Designing a minibinder for a beta/gamma crystallin domain protein

Our target is a Streptomyces killer toxin-like beta/gamma crystallin domain-containing protein from Pseudonocardiaceae. The site is a face of beta strands, together with parts of the N-terminal stretch.

The target sequence is: MRKTNSGRMARAAGVVGALGVALTLTTTGMAQAATPGHLTICNHQGSSVTVKFPGRGGLSYSPGMGPTCTTFNSAGQGNERIDVFAGGRFLGSSIYNGQRGTEVHVVPGPSFYVS

Our 94-residue starting binder, the initial working design, is: GVEIEFEIDDEEYSFEFDEDNIRSLNLYDEDDGYKASISFIDDDKNYSLLVDEDGNAIFIDDDGNETILKKFELDIDLIFLGKKYKLYIEVEKQ

Structure prediction before any mutation:
């Protein structure tokens, strides 16, 4: 993280939310979207995976090691922060959508994607 | 690439990186709640930015500590995992 003088990033300090068009973030070939109130974790790499819910006292879900995805009844109907770990290392945070359900895929790198 | 610029306690901070530093990227285009989530590595540390539909943003450091951002800019224009992403958000809250 760099502290910057923002000379090349200088913009009017006006209040504007401006949005570009985003292409689809998930593959169309995912046959089943996540199930409402459920978290599915798919580990596509060699270390363990844990997904934590910091807003739930750190409640966490860890699938068994193996090639298949594991689905947990995580409940909830809104959006919540989740934290993704591989091999015990924090990879980053993302969003669990309880109304739609959420899939977390951890891939070599390691990195992850959420759908 | 990605450019993130924000302010905490009247100090300005920035990140500038390409797809090689992204650990996760999601743009939410249909639901209430968060509009974007990005996790990335910078100088061997993992950071995240979560932005909701109302322009509220949470910056998350390598230790998992949250900071709510009142002023930030997010500019995404790249290809990641074979998908094209383009998003620009600029917010200043009272």
């Amino acid at each position: 993280m760099r502290k910057t003088n923002s000379g090349r990033m200088a913009r009017a300090a006006g209040v504007v939310g401006a949005l570009g068009v985003a292409l689809t973030l998930t593959t169309t070939g995912m046959a089943q979207a996540a199930t409402p109130g459920h978290l599915t974790i798919c580990n596509h790499q060699g270390s363990s995976v844990t997904v934590k819910f910091p807003g739930r006292g750190g409640l966490s879900y860890s699938p068994g090691m193996g090639p298949t995805c594991t689905t947990f009844n995580s409940a909830g109907q809104g959006n919540e922060r989740i934290d993704v770990f591989a091999g015990g290392r924090f990879l980053g945070s993302s969003i669990y959508n309880g109304q739609r359900g959420t899939e977390v895929h951890v891939v070599p790198g390691p990195s992850f994607y959420v759908s | 690439g990605v450019e993130i610029e924000f302010e905490i306690d009247d100090e300005e901070y920035s990140f500038e990186f390409d797809e090689d530093n992204i650990r996760s990227l999601n743009l939410y285009d249909e639901d209430d709640g968060y509009k974007a989530s990005i996790s990335f590595i910078d100088d061997d540390k993992n950071y995240s930015l979560l932005v909701d539909e109302d322009g509220n943003a949470i910056f998350i450091d390598d230790d998992g500590n949250e900071t709510i951002l009142k002023k930030f800019e997010l500019d995404i224009d790249l290809i990641f995992l074979g998908k094209k992403y383009k998003l620009y958000i600029e917010v200043e809250k009272q």

All structures and binding effects here are computed rather than measured.

Together, the binder mutations p.Ser24Ile, p.Asp31Glu, p.Asn46Leu and p.Leu50Met may render it far less potent at binding than the working design. Binder Ser24 and Asn46 originally hydrogen-bond to the backbone of target Phe112 and Phe90, which hydrocarbon side chains cannot do. That is a plausible cause, but the mutant has no reliable pose to inspect.

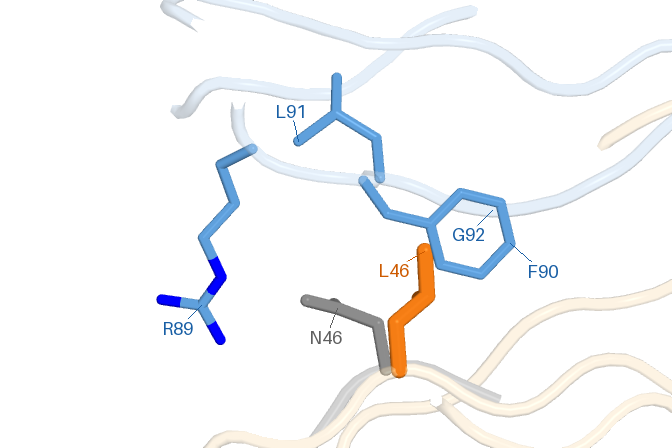
Mutation p.Asn46Leu is overlaid on the earlier pose near target Phe90 and Leu91, with the old side chain gray, the new orange and the target blue. In every panel, a dashed line is a polar contact in that particular model; the discussion ignores those that don't recur across predictions.

Consider p.Glu73Lys with p.Lys84Tyr. Predicted affinity rises greatly, and this becomes the working design. Binder position 73 gives up a salt bridge to target Arg11, while Tyr84 only brushes target Leu23, against which the lysine rested. These contacts do not explain the gain.

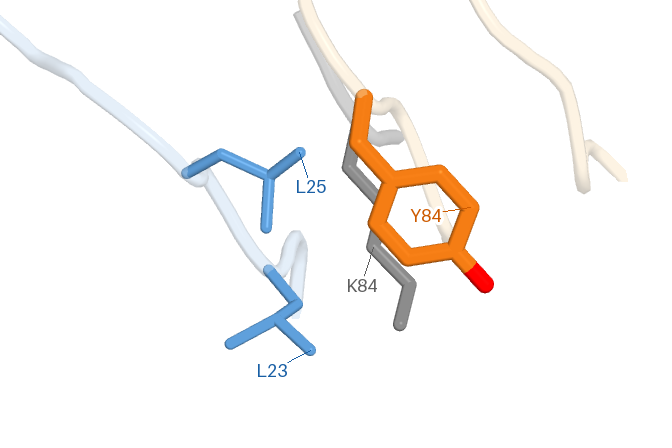
Mutation p.Lys84Tyr is shown with target Leu23 and Leu25.

We evaluate p.Asp18Glu, p.Ser37Ala, p.Val51Ile and p.Leu74Val. This binder is predicted to bind more strongly, so we keep all four. Only position 37 touches the target, trading a hydrogen bond to Ser94 for light contact. The pose shifts, bringing binder Leu27, Asn46 and Phe80 against target Leu25, Phe90 and Ser111, respectively. Perhaps that added packing outweighs the lost bond.

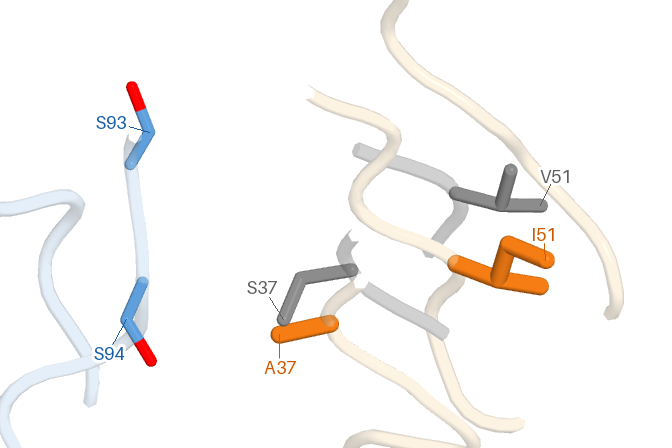
Mutations p.Ser37Ala and p.Val51Ile are shown with target Ser93 and Ser94.

For p.Asp10Ala, p.Lys71Phe and p.Glu90Met, the computed verdict is strongly destabilizing for binding. Binder positions 10 and 71 have no lasting target contact, and Met90, like the glutamate, only skims the region around target Gly20. Binder Leu27 leaves target Leu25, but the cause is unclear.

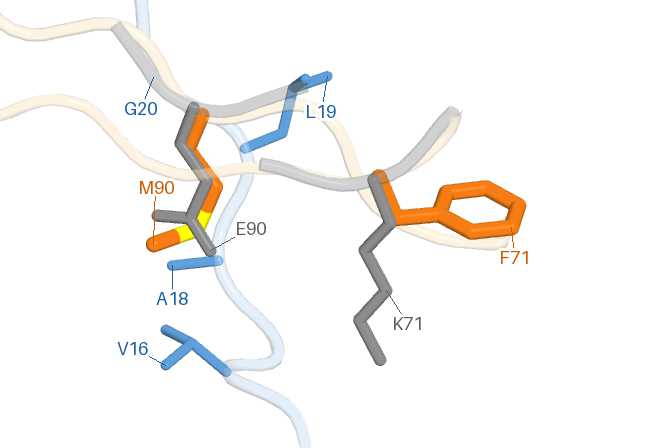
Mutations p.Glu90Met and p.Lys71Phe are shown with target Ala18, Leu19 and Gly20, the old binder overlaid on the new pose.

Combining p.Phe15Val, p.Leu87Ile, p.Tyr88Met and p.Val91Leu may make the binder much less potent. Binder Ile87 and Leu91 gain packing on target Leu25 and Val21, but binder Arg23 and Ser24 lose their hydrogen bonds to the backbone of target Phe112. Peripheral packing seems a poor exchange for that strand pairing.

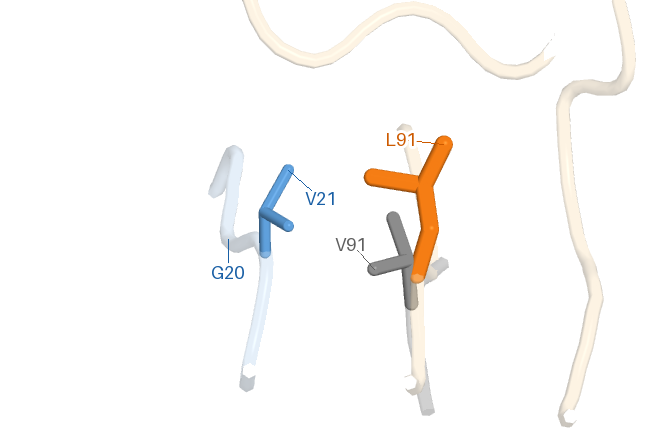
Mutation p.Val91Leu is shown with target Gly20 and Val21, the old binder overlaid on the new pose.

Consider p.Arg23Lys, p.Asn46Thr, p.Leu50Met and p.Gly64Leu. Predicted affinity falls. All four positions retain their contacts, and binder Leu64 adds packing on target Phe90. However, binder Ser39 comes away from target Phe112, and binder Asp44 loses its salt bridge to target Arg89. The shifted fit may matter more than any one side chain.

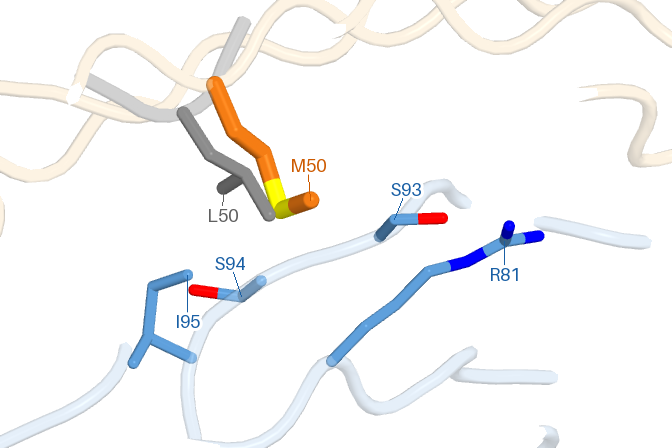
Mutation p.Leu50Met is shown with target Arg81, Ser93, Ser94 and Ile95.

We evaluate p.Glu12Asp, p.Asp44Asn and p.Lys83Glu. Modelled binding is about as strong as before, and the working design stays. Binder Asp12 still pairs with the backbone of target Thr4, while position 83 loses only glancing contacts. Binder Asn44 forfeits the salt bridge to target Arg89 but keeps its backbone hydrogen bond, suggesting the charge is dispensable.

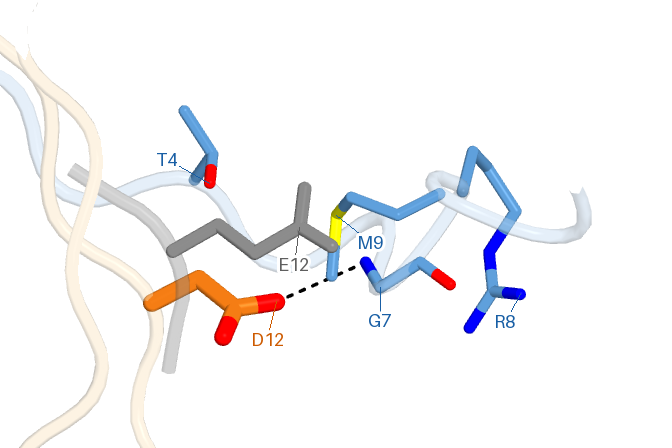
Mutation p.Glu12Asp is shown with target Thr4, Gly7, Arg8 and Met9.

For p.Glu19Asp with p.Tyr28Phe, the computed verdict is strongly destabilizing. Binder position 19 lies off the interface, and Phe28 rests on target Ile95 as the tyrosine does. Elsewhere, binder Ile60 leaves target Phe90, and binder Asp44 loses its backbone bond to target Arg89. Why such conservative mutations move the pose is not evident.

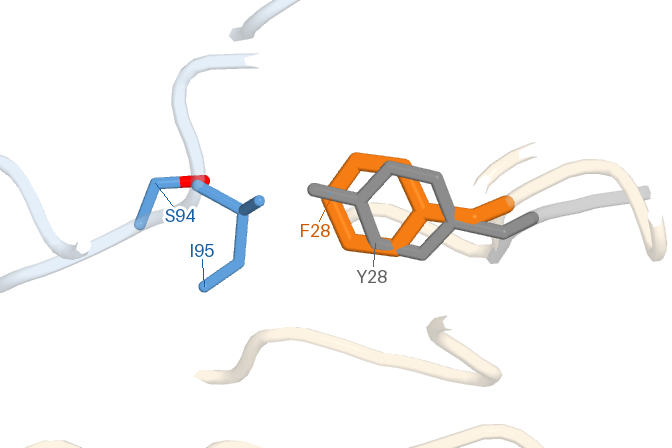
Mutation p.Tyr28Phe is shown with target Ser94 and Ile95, the old binder overlaid on the new pose.

The pair p.Lys45Leu and p.Leu87Arg may leave the binder far less potent. Binder position 45 loses a faint contact with target Arg89, and Arg87 merely grazes target Thr24 through Thr26. Again binder Arg23 and Ser24 release the backbone of target Phe112, a likely contributor.

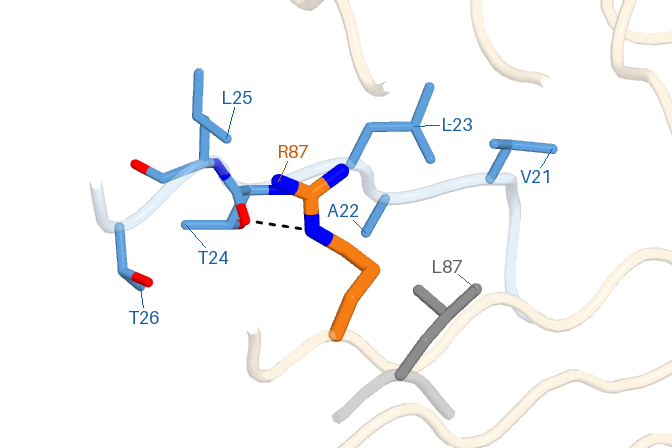
Mutation p.Leu87Arg is shown with target Val21 through Thr26.

Consider p.Glu16Gln, p.Lys83Tyr and p.Glu92Tyr. Predicted affinity drops sharply. All three positions go from marginal contact to none that persists, so the new aromatic rings find no partner. Binder Leu50 also slips off target Ser93, hinting at an indirect disturbance.

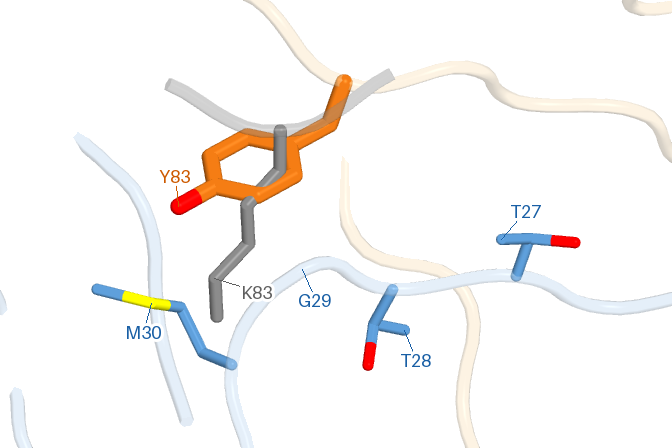
Mutation p.Lys83Tyr is shown with target Thr27 through Met30.

We evaluate p.Tyr28Phe, p.Gly64Glu and p.Phe72Tyr. This binder is expected to bind more strongly and becomes the working design. Binder Glu64 keeps the glycine's backbone bond to target Arg81, adds a salt bridge to target Lys52 and packs on target Phe85 and Phe90, despite nearby negative Asp83. Binder Phe28 stays on target Ile95, and Tyr72 makes no firm contact. The glutamate is the likeliest contributor, though it is not tested alone.

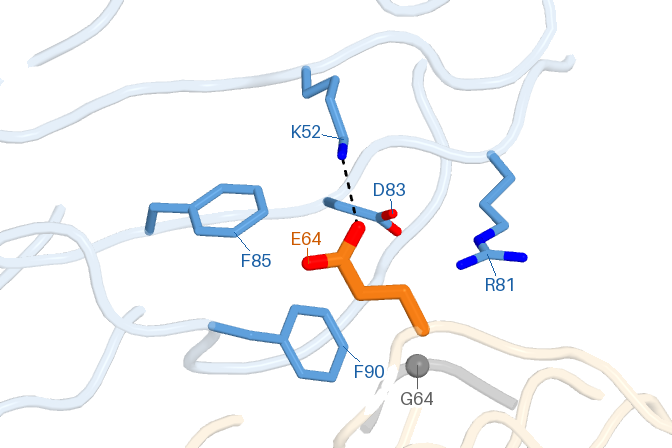
Mutation p.Gly64Glu is shown with target Lys52, Arg81, Asp83, Phe85 and Phe90.

For p.Glu5Arg, p.Asp32Phe, p.Gly33Val and p.Leu50Tyr, the computed verdict is strongly destabilizing. Binder Phe32 and Val33 gain packing, but position 32 loses its salt bridge to target Arg100 and backbone bond to target Asn79. Binder Tyr50 abandons target Ser93 and Ser94 for Ile95. The extra bulk may fit this surface poorly.

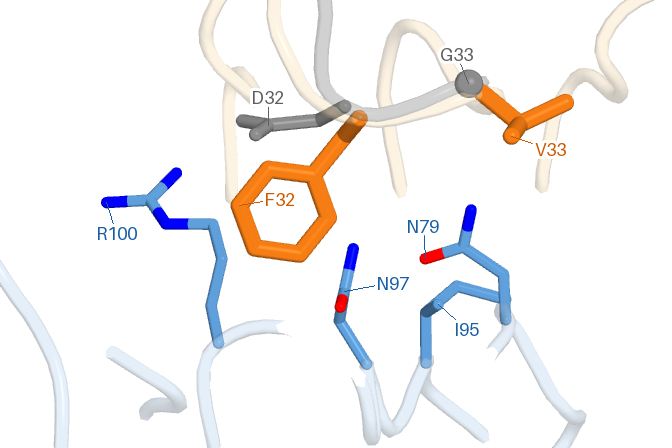
Mutations p.Asp32Phe and p.Gly33Val are shown with target Asn79, Ile95, Asn97 and Arg100, the old binder overlaid on the new pose.

Introducing p.Ile22Gln and p.Phe28Val may render the binder much less potent. Binder position 22 loses its slight touch on target Ser111, while Val28 still meets target Ile95. Binder Arg23 unpairs from target Phe112, and the salt bridges to target Arg89 and Arg100 disappear. Losing the ring or the hydrophobic isoleucine could unsettle this strand.

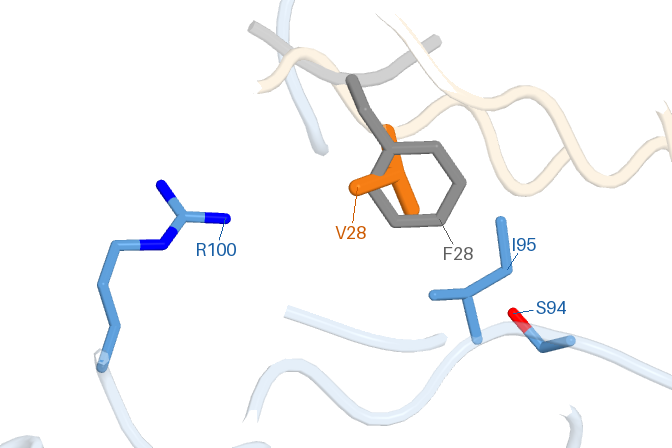
Mutation p.Phe28Val is shown with target Ser94, Ile95 and Arg100.

Consider p.Glu5Lys, p.Asp62Asn and p.Glu66Lys. Predicted affinity is lowered. The first two hardly alter their contacts, but binder position 66 loses its salt bridge to target Arg81, and a lysine would be expected to repel that arginine. Binder Leu81 also lifts off target Val107 and Tyr113.

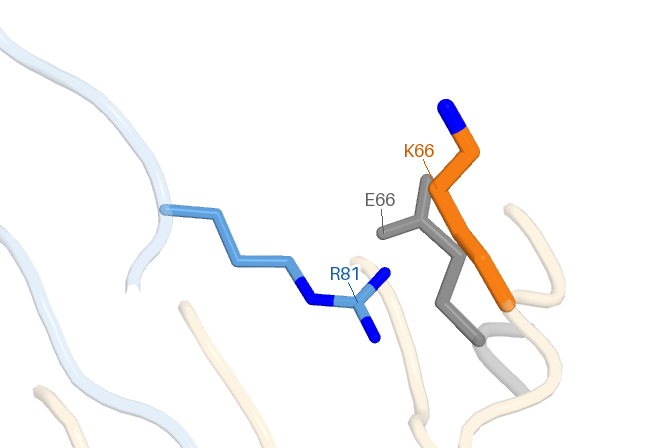
Mutation p.Glu66Lys is shown with target Arg81.

We evaluate p.Asp44Gln and p.Glu90Leu. Modelled binding is essentially unchanged, so neither is adopted. Binder Leu90 skims target Val15 just as the glutamate does. Binder Gln44, like the earlier asparagine, keeps the backbone bond to target Arg89 without the salt bridge, again suggesting that this charge matters little.

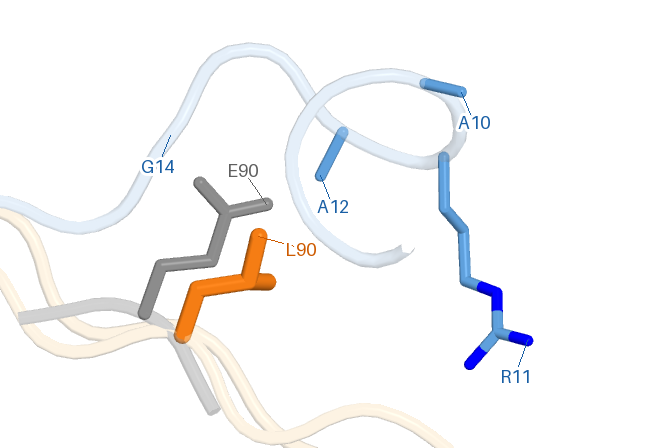
Mutation p.Glu90Leu is shown with target Ala10, Arg11, Ala12 and Gly14.

For p.Ser14Glu, p.Leu50Met, p.Glu64Ile and p.Ile79Asn, the computed verdict is strongly destabilizing. Binder Ile64 still packs on target Phe85 and Phe90 but loses both the Lys52 salt bridge and the Arg81 backbone bond. As with leucine earlier, hydrophobic contact alone may be insufficient here, although both designs also carry Met50, which could share the blame.

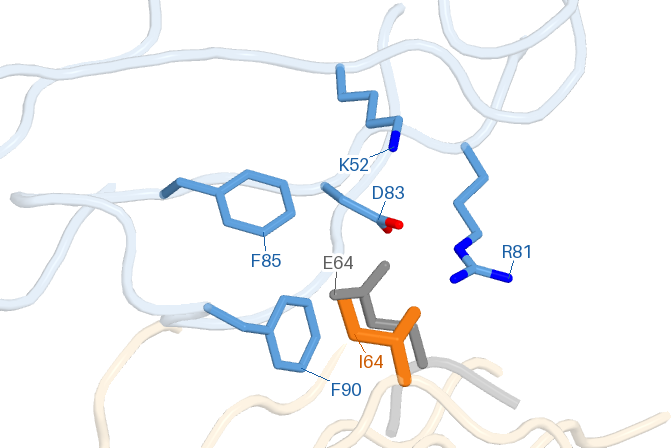
Mutation p.Glu64Ile is shown with target Lys52, Arg81, Asp83, Phe85 and Phe90.

Together, p.Gly33Ser, p.Ser48Asn and p.Val91Glu may make the binder far less potent. Binder Ser33 and Asn48 add hydrogen bonds to target Asn79 and Ser93, and Glu91 brushes target Gly17. Yet binder Tyr34 and Ser39 lose their packing on target Asn79 and Phe112. Larger side chains at these close contacts may displace their neighbours.

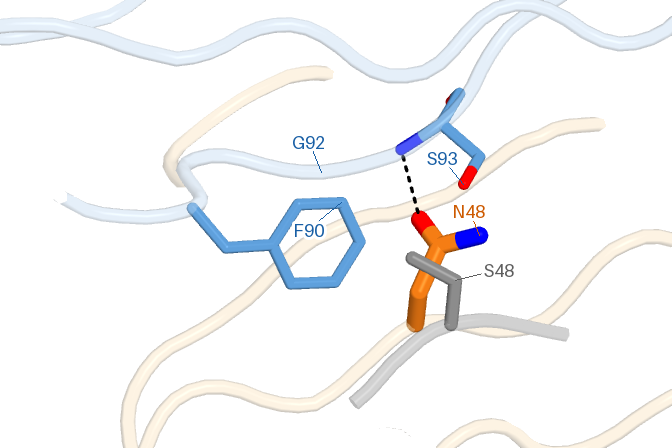
Mutation p.Ser48Asn is shown with target Phe90, Gly92 and Ser93.

The best design overall therefore carries p.Asp18Glu, p.Tyr28Phe, p.Ser37Ala, p.Val51Ile, p.Gly64Glu, p.Phe72Tyr, p.Glu73Lys, p.Leu74Val and p.Lys84Tyr. It is predicted to bind far more strongly than the starting binder, with a confidently modelled interface.

Its sequence is: GVEIEFEIDDEEYSFEFEEDNIRSLNLFDEDDGYKAAISFIDDDKNYSLLIDEDGNAIFIDDDENETILKKYKVDIDLIFLGKYYKLYIEVEKQ

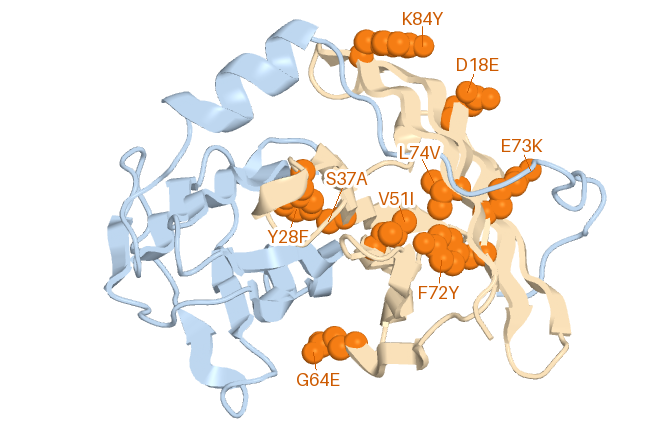
The final complex shows the target in pale blue, the binder in pale orange and side chains that differ from the start as orange spheres.

So what does this target want? The predictions favor a binder whose Arg23, Ser24 and Asn26 hydrogen-bond to the backbone of target Phe112 and Val114, while compact polar Ser39, Asn46 and Ser48 engage the backbone at target Phe90 and Ser93. They favor an aromatic ring at binder position 28 against target Ile95, and alanine at 37 and leucine at 50 over target Ser94. Acidic side chains at binder positions 32, 64 and 66 complement target Arg100, Lys52 and Arg81, respectively, while position 44 tolerates a neutral amide.

Since these mutations come in groups, each preference is an inference. With that caution, the predictions argue against adding bulk at binder positions 33, 48 and 50, placing a positive charge opposite target Arg81, or gaining peripheral contacts at the expense of backbone pairing with target Phe112.